DUF2442 domain-containing protein and a nanobody binder: a walk-through of mutants

The target is a DUF2442 domain-containing protein from Bacillota.

Target sequence: MLRPKVLDVKPLPDYKLLLLFDTGEKKIFDVMPYIKGSWYEKLKVPTVFQTVHVSGSTVVWADGQDIAPHELYDDSVPAV

Starting nanobody, with residues numbered sequentially along the chain: DVQLVESGGGLVQAGGSLRVSCAASGRTDSIDAMGWFRQAPGKEREFVAAISLSDGSTYYADSVKGRFTISRDSAKNTVYLQMNSLKPEDTAVYYCAAPRIFFSSIPARANTYDYWGQGTQVTVSS

Co-folded model of the target and the binder:
């Protein structure tokens, strides 16, 4: 996929992520729709949620949960 | 909606010092950092320094560490770049820049800066 690459991530309140892409775009991604089932429900714990970091072309939490790279860009909205 | 205006450029001898300033006006509450880039003839624009307006943290390119100091006057929405021990290779147009949102992990990436000044020329003679 030729989508912009994520360069940095900051966790925000309400299960949102502030993303910086290599195009300079700053976008907000809502994680809540992805928190389904026991594996992803662990992300509801604030100390777990705050472990998010960039890995390769996407973000990952310390326990190994990740987001598909294309969804990270496609499903995020411009930061205001 | 944010205007950045540089001043203080000029001609200086090698080994000398110069201070450049950048004044921000307009919707200055919409930016959270200010920084400096420079561009010499025939070269790509390069990062020099940045300061976070939220916590005052400073960031420097390796080529200027120990010689240049970035600082701010929050009351006047102004940042300064104090340039000491100047070298001929510091000759460039110096641009002030500011992002709407600052990512301190990547302070040197020019395309993350949303607002730019017109530039001020600094020339260091040998």

Every structure and every verdict below is a structure prediction model's opinion of the interface, not something measured in a lab.

1. Now, when it comes to swapping Ile101 to Val and Thr112 to Asn, both in the binder's CDR3 loop, predicted binding to the target got worse. In the starting design, Ile101 packed against the target's Leu18 and Lys26, and its backbone hydrogen-bonded to Lys26. Thr112 sat on the target's Leu20, with a backbone hydrogen bond of its own to Lys26. The model could not place either new residue with confidence. Valine is smaller than isoleucine and asparagine is more polar than threonine, so weaker greasy contact is a likely reason, though the two swaps can't be separated. The starting design remained the running best.

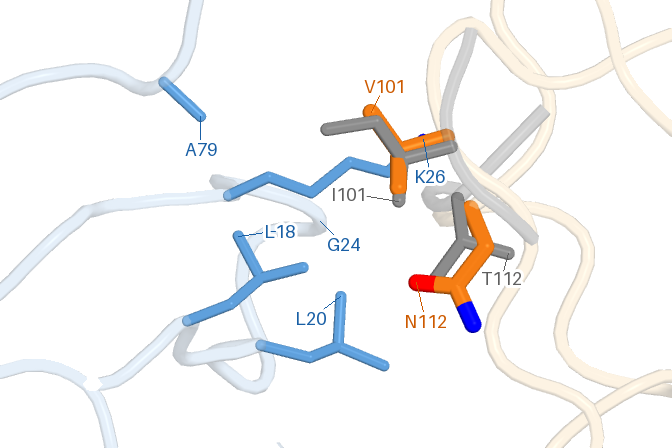
Binder swaps Ile101 to Val and Thr112 to Asn laid onto the earlier design's pose, with old side chains in gray, new ones in orange and target residues, including Leu18, Leu20 and Lys26, in blue. Here and below, any dashes link polar atoms that lie close in one sampled model; the discussion ignores those that don't recur across predictions.

2. According to the structural model, swapping Pro99 to Val and Ile101 to Leu, again in CDR3, increased binding to the target. Residue 99 only grazed the target's Lys26 before and after. Leu101 kept its backbone hydrogen bond to Lys26 and its packing there, but traded contact with Leu18 for contact with Val80. Leucine and isoleucine are equally greasy and equal in size, so the contacts don't really explain the gain. Both swaps were carried forward.

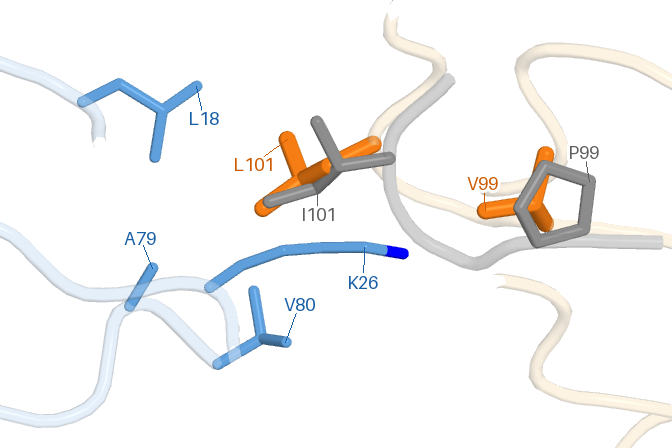
Binder swaps Pro99 to Val and Ile101 to Leu, shown with target residues Leu18, Lys26, Ala79 and Val80.

3. With Arg100 to Pro, Asn111 to Glu and Thr112 to Val in place, the binder appeared to underperform the running best by a wide margin in the prediction. In the running best, Arg100 packed on the target's Val80, Asn111 used its side chain to hydrogen-bond to the backbone of Asp22, and Thr112 covered Leu20. None of the three replacements was placed confidently. One possible reason is that Glu111 brought a negative charge close to Asp22, which is itself acidic. The running best was unchanged.

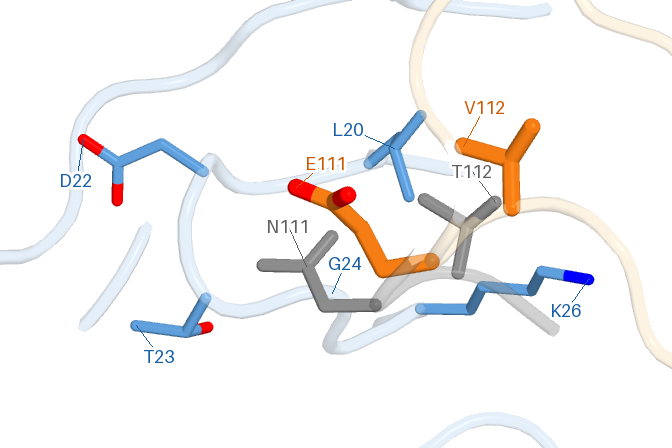
Binder swaps Asn111 to Glu and Thr112 to Val, shown with target residues Leu20, Asp22, Thr23, Gly24 and Lys26.

4. The trio of Ile106 to Val, Arg109 to Leu and Thr112 to Val was evaluated for its predicted effect on binding to the target, and the call was strongly unfavorable. Ile106 had packed on the target's Leu7. Arg109 had rested on Leu7 and Asp22 while its side chain hydrogen-bonded to the backbone of Asp22. Leucine cannot form that hydrogen bond, which probably hurt, but the model gave no dependable position for any of the new residues. The mutant was dropped.

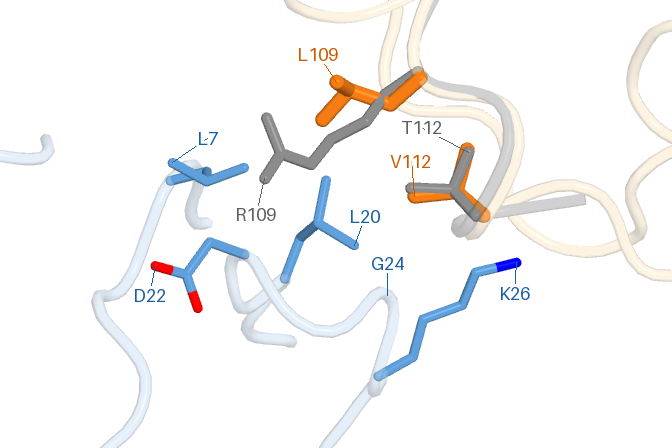
Binder swaps Arg109 to Leu and Thr112 to Val, shown with target residues Leu7, Leu20, Asp22, Gly24 and Lys26.

5. The complex formed by the target and the binder bearing Phe103 to Tyr, Ser105 to Thr and Thr112 to Ser was predicted to be much looser than with the running best. Phe103 had been the broadest contact in the loop, lying against the target's Asp8, Lys10, Leu18, Leu20 and Lys26, while Ser105 hydrogen-bonded to Asp8. With the swaps, those contacts could no longer be modelled reliably. Tyrosine keeps the ring but adds a polar hydroxyl, which may fit poorly among leucines. The running best stood.

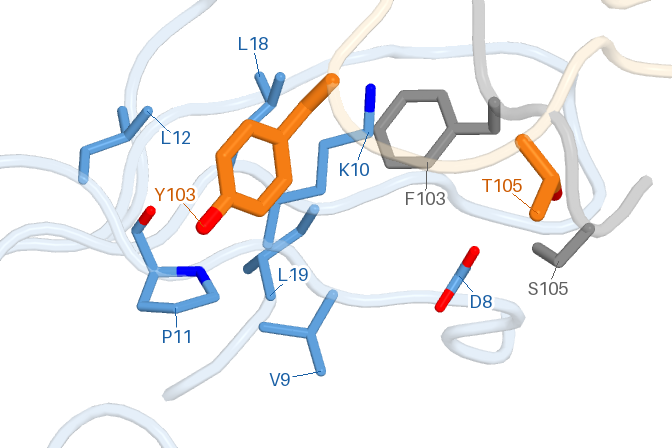
Binder swaps Phe103 to Tyr and Ser105 to Thr laid onto the earlier design's pose, with target residues including Asp8, Lys10 and Leu18.

6. Now, when it comes to Leu101 to Ala together with Phe103 to Tyr, predicted binding to the target got far worse. Leu101 had been packing on the target's Lys26 and Val80, next to the wide footprint of Phe103. Alanine is much smaller than leucine, so it likely left part of that surface uncovered. Tyr103 was present here too, so the loss can't be pinned on either swap. Neither was kept.

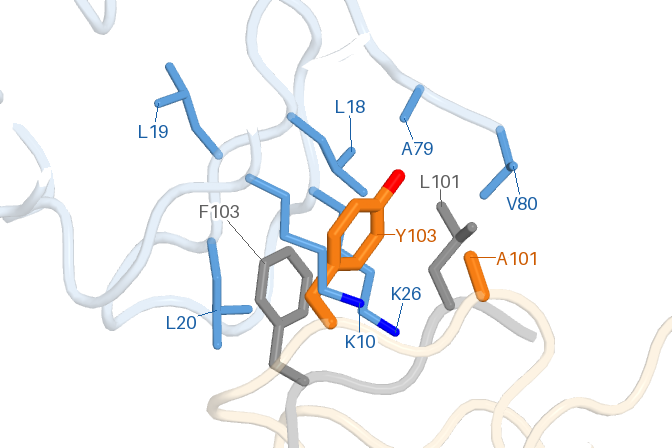
Binder swaps Leu101 to Ala and Phe103 to Tyr laid onto the earlier design's pose, with target residues including Leu18, Lys26 and Val80.

7. According to the structural model, Arg109 to Met with Thr112 to Arg sharply decreased binding to the target. The pair moved the positive charge in sequence: it left position 109, where Arg109 had bonded to the backbone of the target's Asp22, and appeared at 112, where Thr112 had packed on Leu20. A charged side chain against a greasy leucine is a probable mismatch. The new contacts were not resolved with confidence, and the running best stayed put.

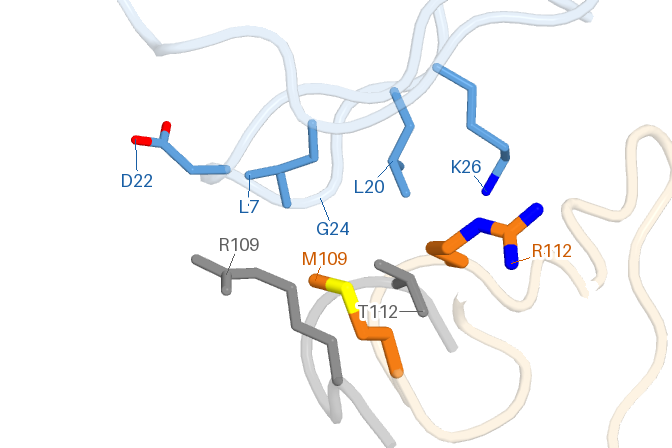
Binder swaps Arg109 to Met and Thr112 to Arg, shown with target residues Leu7, Leu20, Asp22, Gly24 and Lys26.

8. With Phe103 to Ile and Arg109 to Lys in place, the binder appeared, in the prediction, to underperform the running best badly. Lys109 preserved the positive charge near the target's Asp22, yet the model still lost confidence in that contact and in the one at 103. Isoleucine is greasy but has no aromatic ring, so it probably could not cover the patch from Asp8 to Lys26 as Phe103 did. The mutant was set aside.

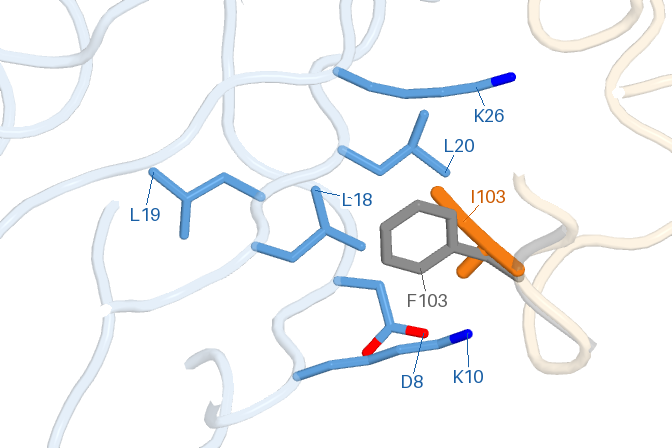
Binder swap Phe103 to Ile laid onto the earlier design's pose, with target residues including Asp8, Lys10, Leu18, Leu20 and Lys26.

9. The pair Asn111 to Gln and Thr112 to Gly was evaluated for its predicted effect on binding to the target, and the call was heavily unfavorable. Glutamine carries the same amide group as asparagine on a longer side chain, but its bond to the backbone of the target's Asp22 was not confidently reproduced. Glycine has no side chain to rest on Leu20, a likely part of the problem. The running best carried on as before.

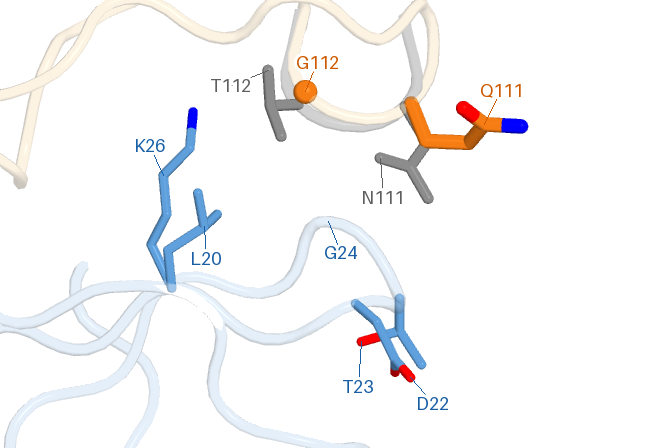
Binder swaps Asn111 to Gln and Thr112 to Gly laid onto the earlier design's pose, with target residues Leu20, Asp22, Thr23, Gly24 and Lys26.

10. The complex formed by the target and the binder bearing Leu101 to Lys and Asn111 to Gly was predicted to be far looser than with the running best. Leu101 had packed on the target's Lys26, so a lysine there would set two positive charges near each other, a plausible source of repulsion. Gly111 also lacked the side chain that had bonded to the backbone of Asp22. No firm placement emerged for either, and neither was retained.

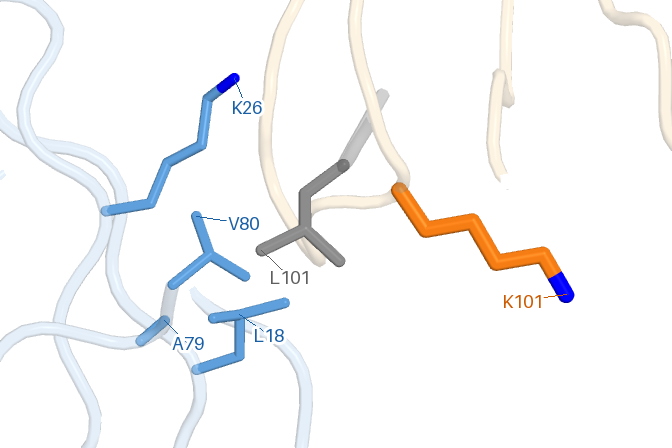
Binder swap Leu101 to Lys laid onto the earlier design's pose, with target residues Leu18, Lys26, Ala79 and Val80.

11. Now, when it comes to Ile31 to Leu in CDR1, with Ile106 to Tyr and Thr112 to Val in CDR3, predicted binding to the target got better. Tyr106 packed on the target's Leu20 as well as Leu7, perhaps because its side chain is larger than isoleucine's. Val112 kept the packing on Leu20 and the backbone hydrogen bond to Lys26. Residue 31 had no steady contact before or after. There was a cost: Leu101 lost its backbone hydrogen bond to Lys26, and Phe103 no longer packed there. All three swaps joined the running best.

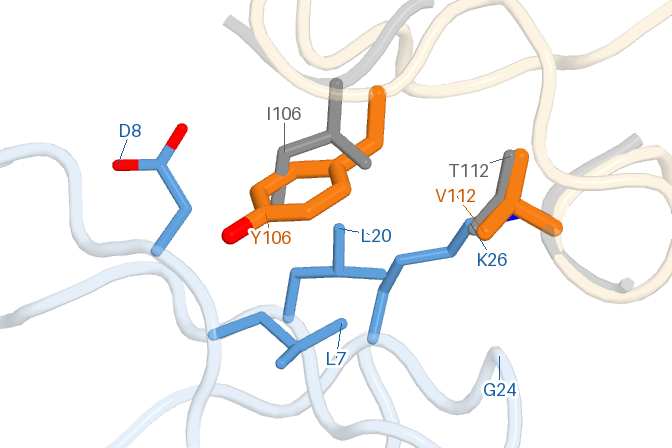
Binder swaps Ile106 to Tyr and Thr112 to Val, shown with target residues Leu7, Asp8, Leu20, Gly24 and Lys26.

12. According to the structural model, Asn111 to His with Asp114 to Glu greatly decreased binding to the target. Asp114 had formed a salt bridge with the target's Lys26, beside Asn111's bond to the backbone of Asp22. Glutamate has the same charge but a longer side chain, so charge alone was probably not enough, unless His111 did the damage. Neither contact was recovered with confidence, and the mutant was discarded.

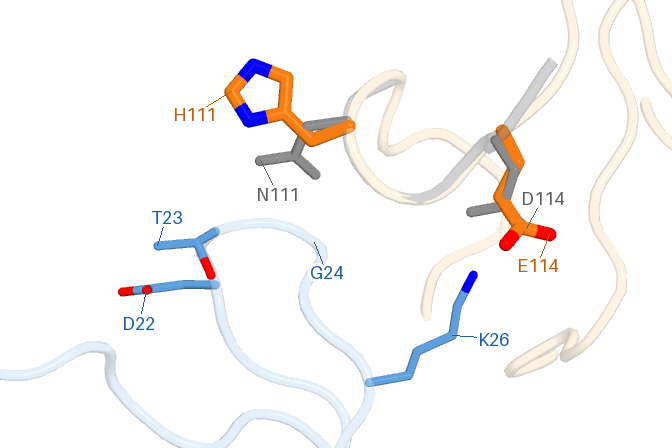
Binder swaps Asn111 to His and Asp114 to Glu, shown with target residues Asp22, Thr23, Gly24 and Lys26.

13. With Asp32 to Glu in CDR1 and Leu101 to Ile in CDR3 in place, the binder was predicted to outbind the running best. The second swap restored the starting residue at 101. Ile101 packed on the target's Leu18 and Lys26, just as Leu101 had by this stage, and residue 32 had no steady contact either way. The listed contacts therefore don't account for the gain. Both swaps were carried forward.

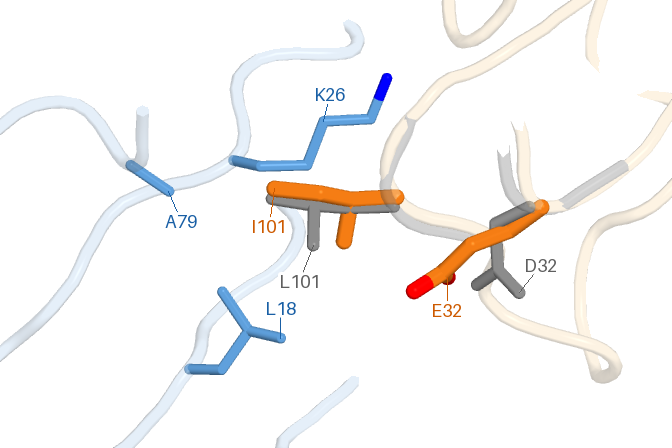
Binder swaps Asp32 to Glu and Leu101 to Ile, shown with target residues Leu18, Lys26 and Ala79.

14. The pair Phe103 to Pro and Asp114 to His was evaluated for its predicted effect on binding to the target, and the call was severely unfavorable. Phe103 now packed on the target's Asp8, Lys10, Leu18, Leu19 and Leu20, while Asp114 still held its salt bridge to Lys26. Proline is smaller and has no aromatic ring, so it likely gave up much of that coverage. Histidine also lacks aspartate's negative charge. Neither replacement settled into a trustworthy position, and the running best held.

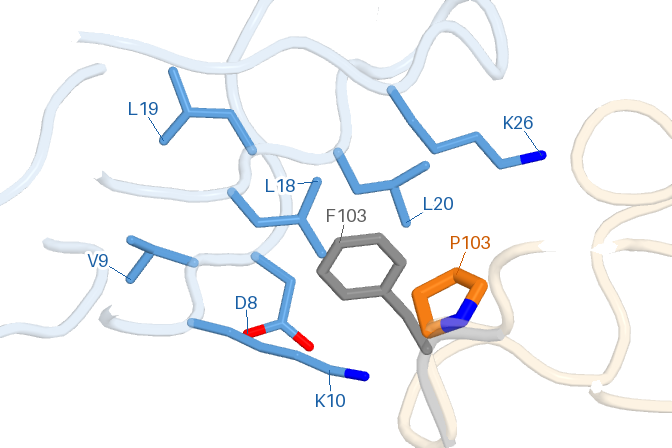
Binder swap Phe103 to Pro laid onto the earlier design's pose, with target residues including Asp8, Lys10, Leu18, Leu19 and Leu20.

15. The complex formed by the target and the binder bearing Tyr106 to Ser and Val112 to Arg was predicted to be much looser than with the running best. Tyr106 had come to pack on the target's Leu7, Asp8 and Leu20, and its side chain hydrogen-bonded to the backbone of Leu7. Serine is small and polar, so it probably could not replace that greasy coverage. Arg112 may have contributed as well. Both new contacts were left uncertain, and the mutant went no further.

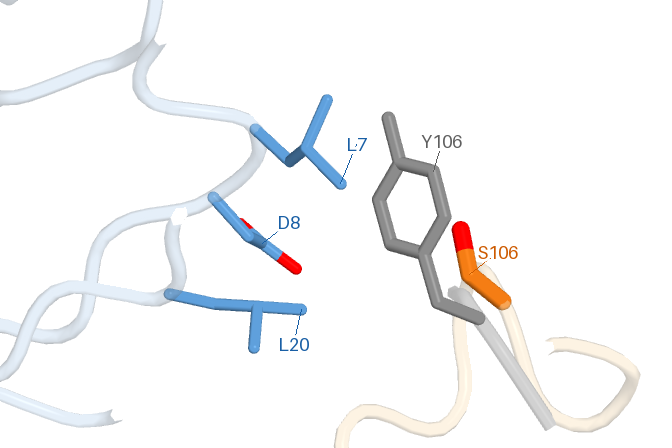
Binder swap Tyr106 to Ser laid onto the earlier design's pose, with target residues Leu7, Asp8 and Leu20.

16. Now, when it comes to Ser105 to His, Asn111 to Tyr and Val112 to Thr, predicted binding to the target got far worse. Ser105 had by now only a marginal contact with the target's Asp8, while Asn111 still bonded to the backbone of Asp22. Thr112 was the starting residue and had packed on Leu20 in earlier designs, so the bulkier His105 and Tyr111 are the likelier culprits. The model was unsure of all three positions, and the running best was left alone.

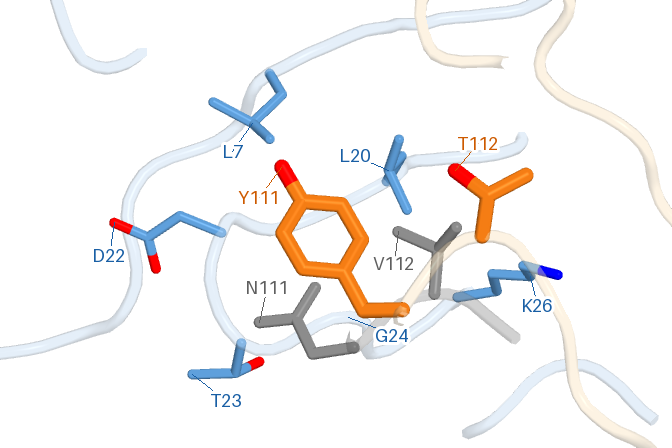
Binder swaps Asn111 to Tyr and Val112 to Thr, shown with target residues including Leu7, Leu20, Asp22 and Lys26.

17. According to the structural model, Val99 to Trp with Val112 to Trp strongly decreased binding to the target. Val99 had merely brushed the target's Lys26, whereas Val112 had packed on Leu20 and hydrogen-bonded to Lys26 through its backbone. Tryptophan is far larger than valine, so crowding is a reasonable guess at both sites. Neither tryptophan was modelled with confidence, and both were rejected.

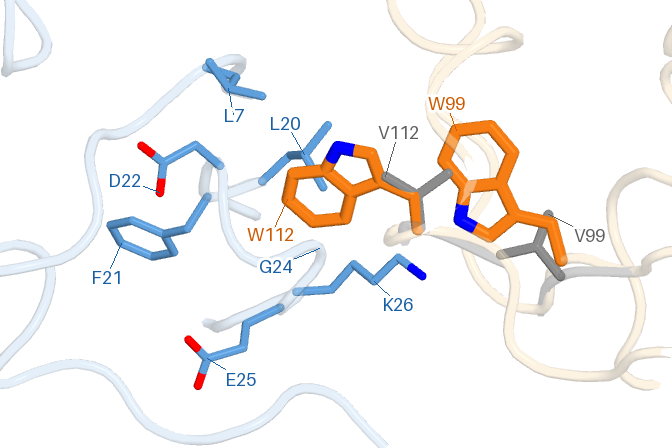
Binder swaps Val99 to Trp and Val112 to Trp laid onto the earlier design's pose, with target residues including Leu20, Gly24 and Lys26.

The overall best was therefore the mutant from paragraph 13, predicted to bind far better than the starting design. It differs from the start by Ile31 to Leu, Asp32 to Glu, Pro99 to Val, Ile106 to Tyr and Thr112 to Val, with Ile101 back in its original form.

Final nanobody: DVQLVESGGGLVQAGGSLRVSCAASGRTDSLEAMGWFRQAPGKEREFVAAISLSDGSTYYADSVKGRFTISRDSAKNTVYLQMNSLKPEDTAVYYCAAVRIFFSSYPARANVYDYWGQGTQVTVSS

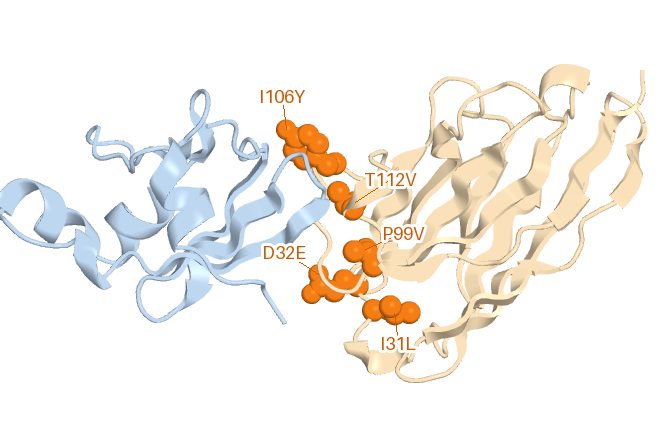
The whole final complex, with the target in pale blue, the binder in pale orange and the side chains that differ from the start as orange spheres.

What does this target want from a binder? The predictions favor a CDR3 that sets greasy side chains against the target's leucines and ties down the edges with polar and charged ones. Position 103 carries the widest contact and favors phenylalanine: tyrosine, isoleucine and proline appeared only in losing mutants. Position 101 favors leucine or isoleucine, while valine, alanine and lysine all fared poorly. Position 106 favors tyrosine, which reaches Leu7, Asp8 and Leu20, over valine or serine. Position 112 favors a modest side chain on Leu20. Valine and threonine both served there, although valine also appeared in two losing mutants; asparagine, serine, glycine, arginine and tryptophan appeared only in losing ones.

Around that core, the predictions favor keeping Arg109 and Asn111, whose side chains bond to the backbone of the target's Asp22, and Asp114, which pairs with Lys26. Even close relatives, such as lysine at 109, glutamine at 111 and glutamate at 114, came with large predicted losses. Things to avoid are a positive charge facing Lys26 or Leu20, oversized side chains at 99 and 112, and small or polar stand-ins for the greasy contacts.

These lessons keep some doubt, because every mutant combined at least two swaps and no single swap was isolated. The CDR1 swaps at 31 and 32 touched nothing steadily, so their share in the gains remains unknown.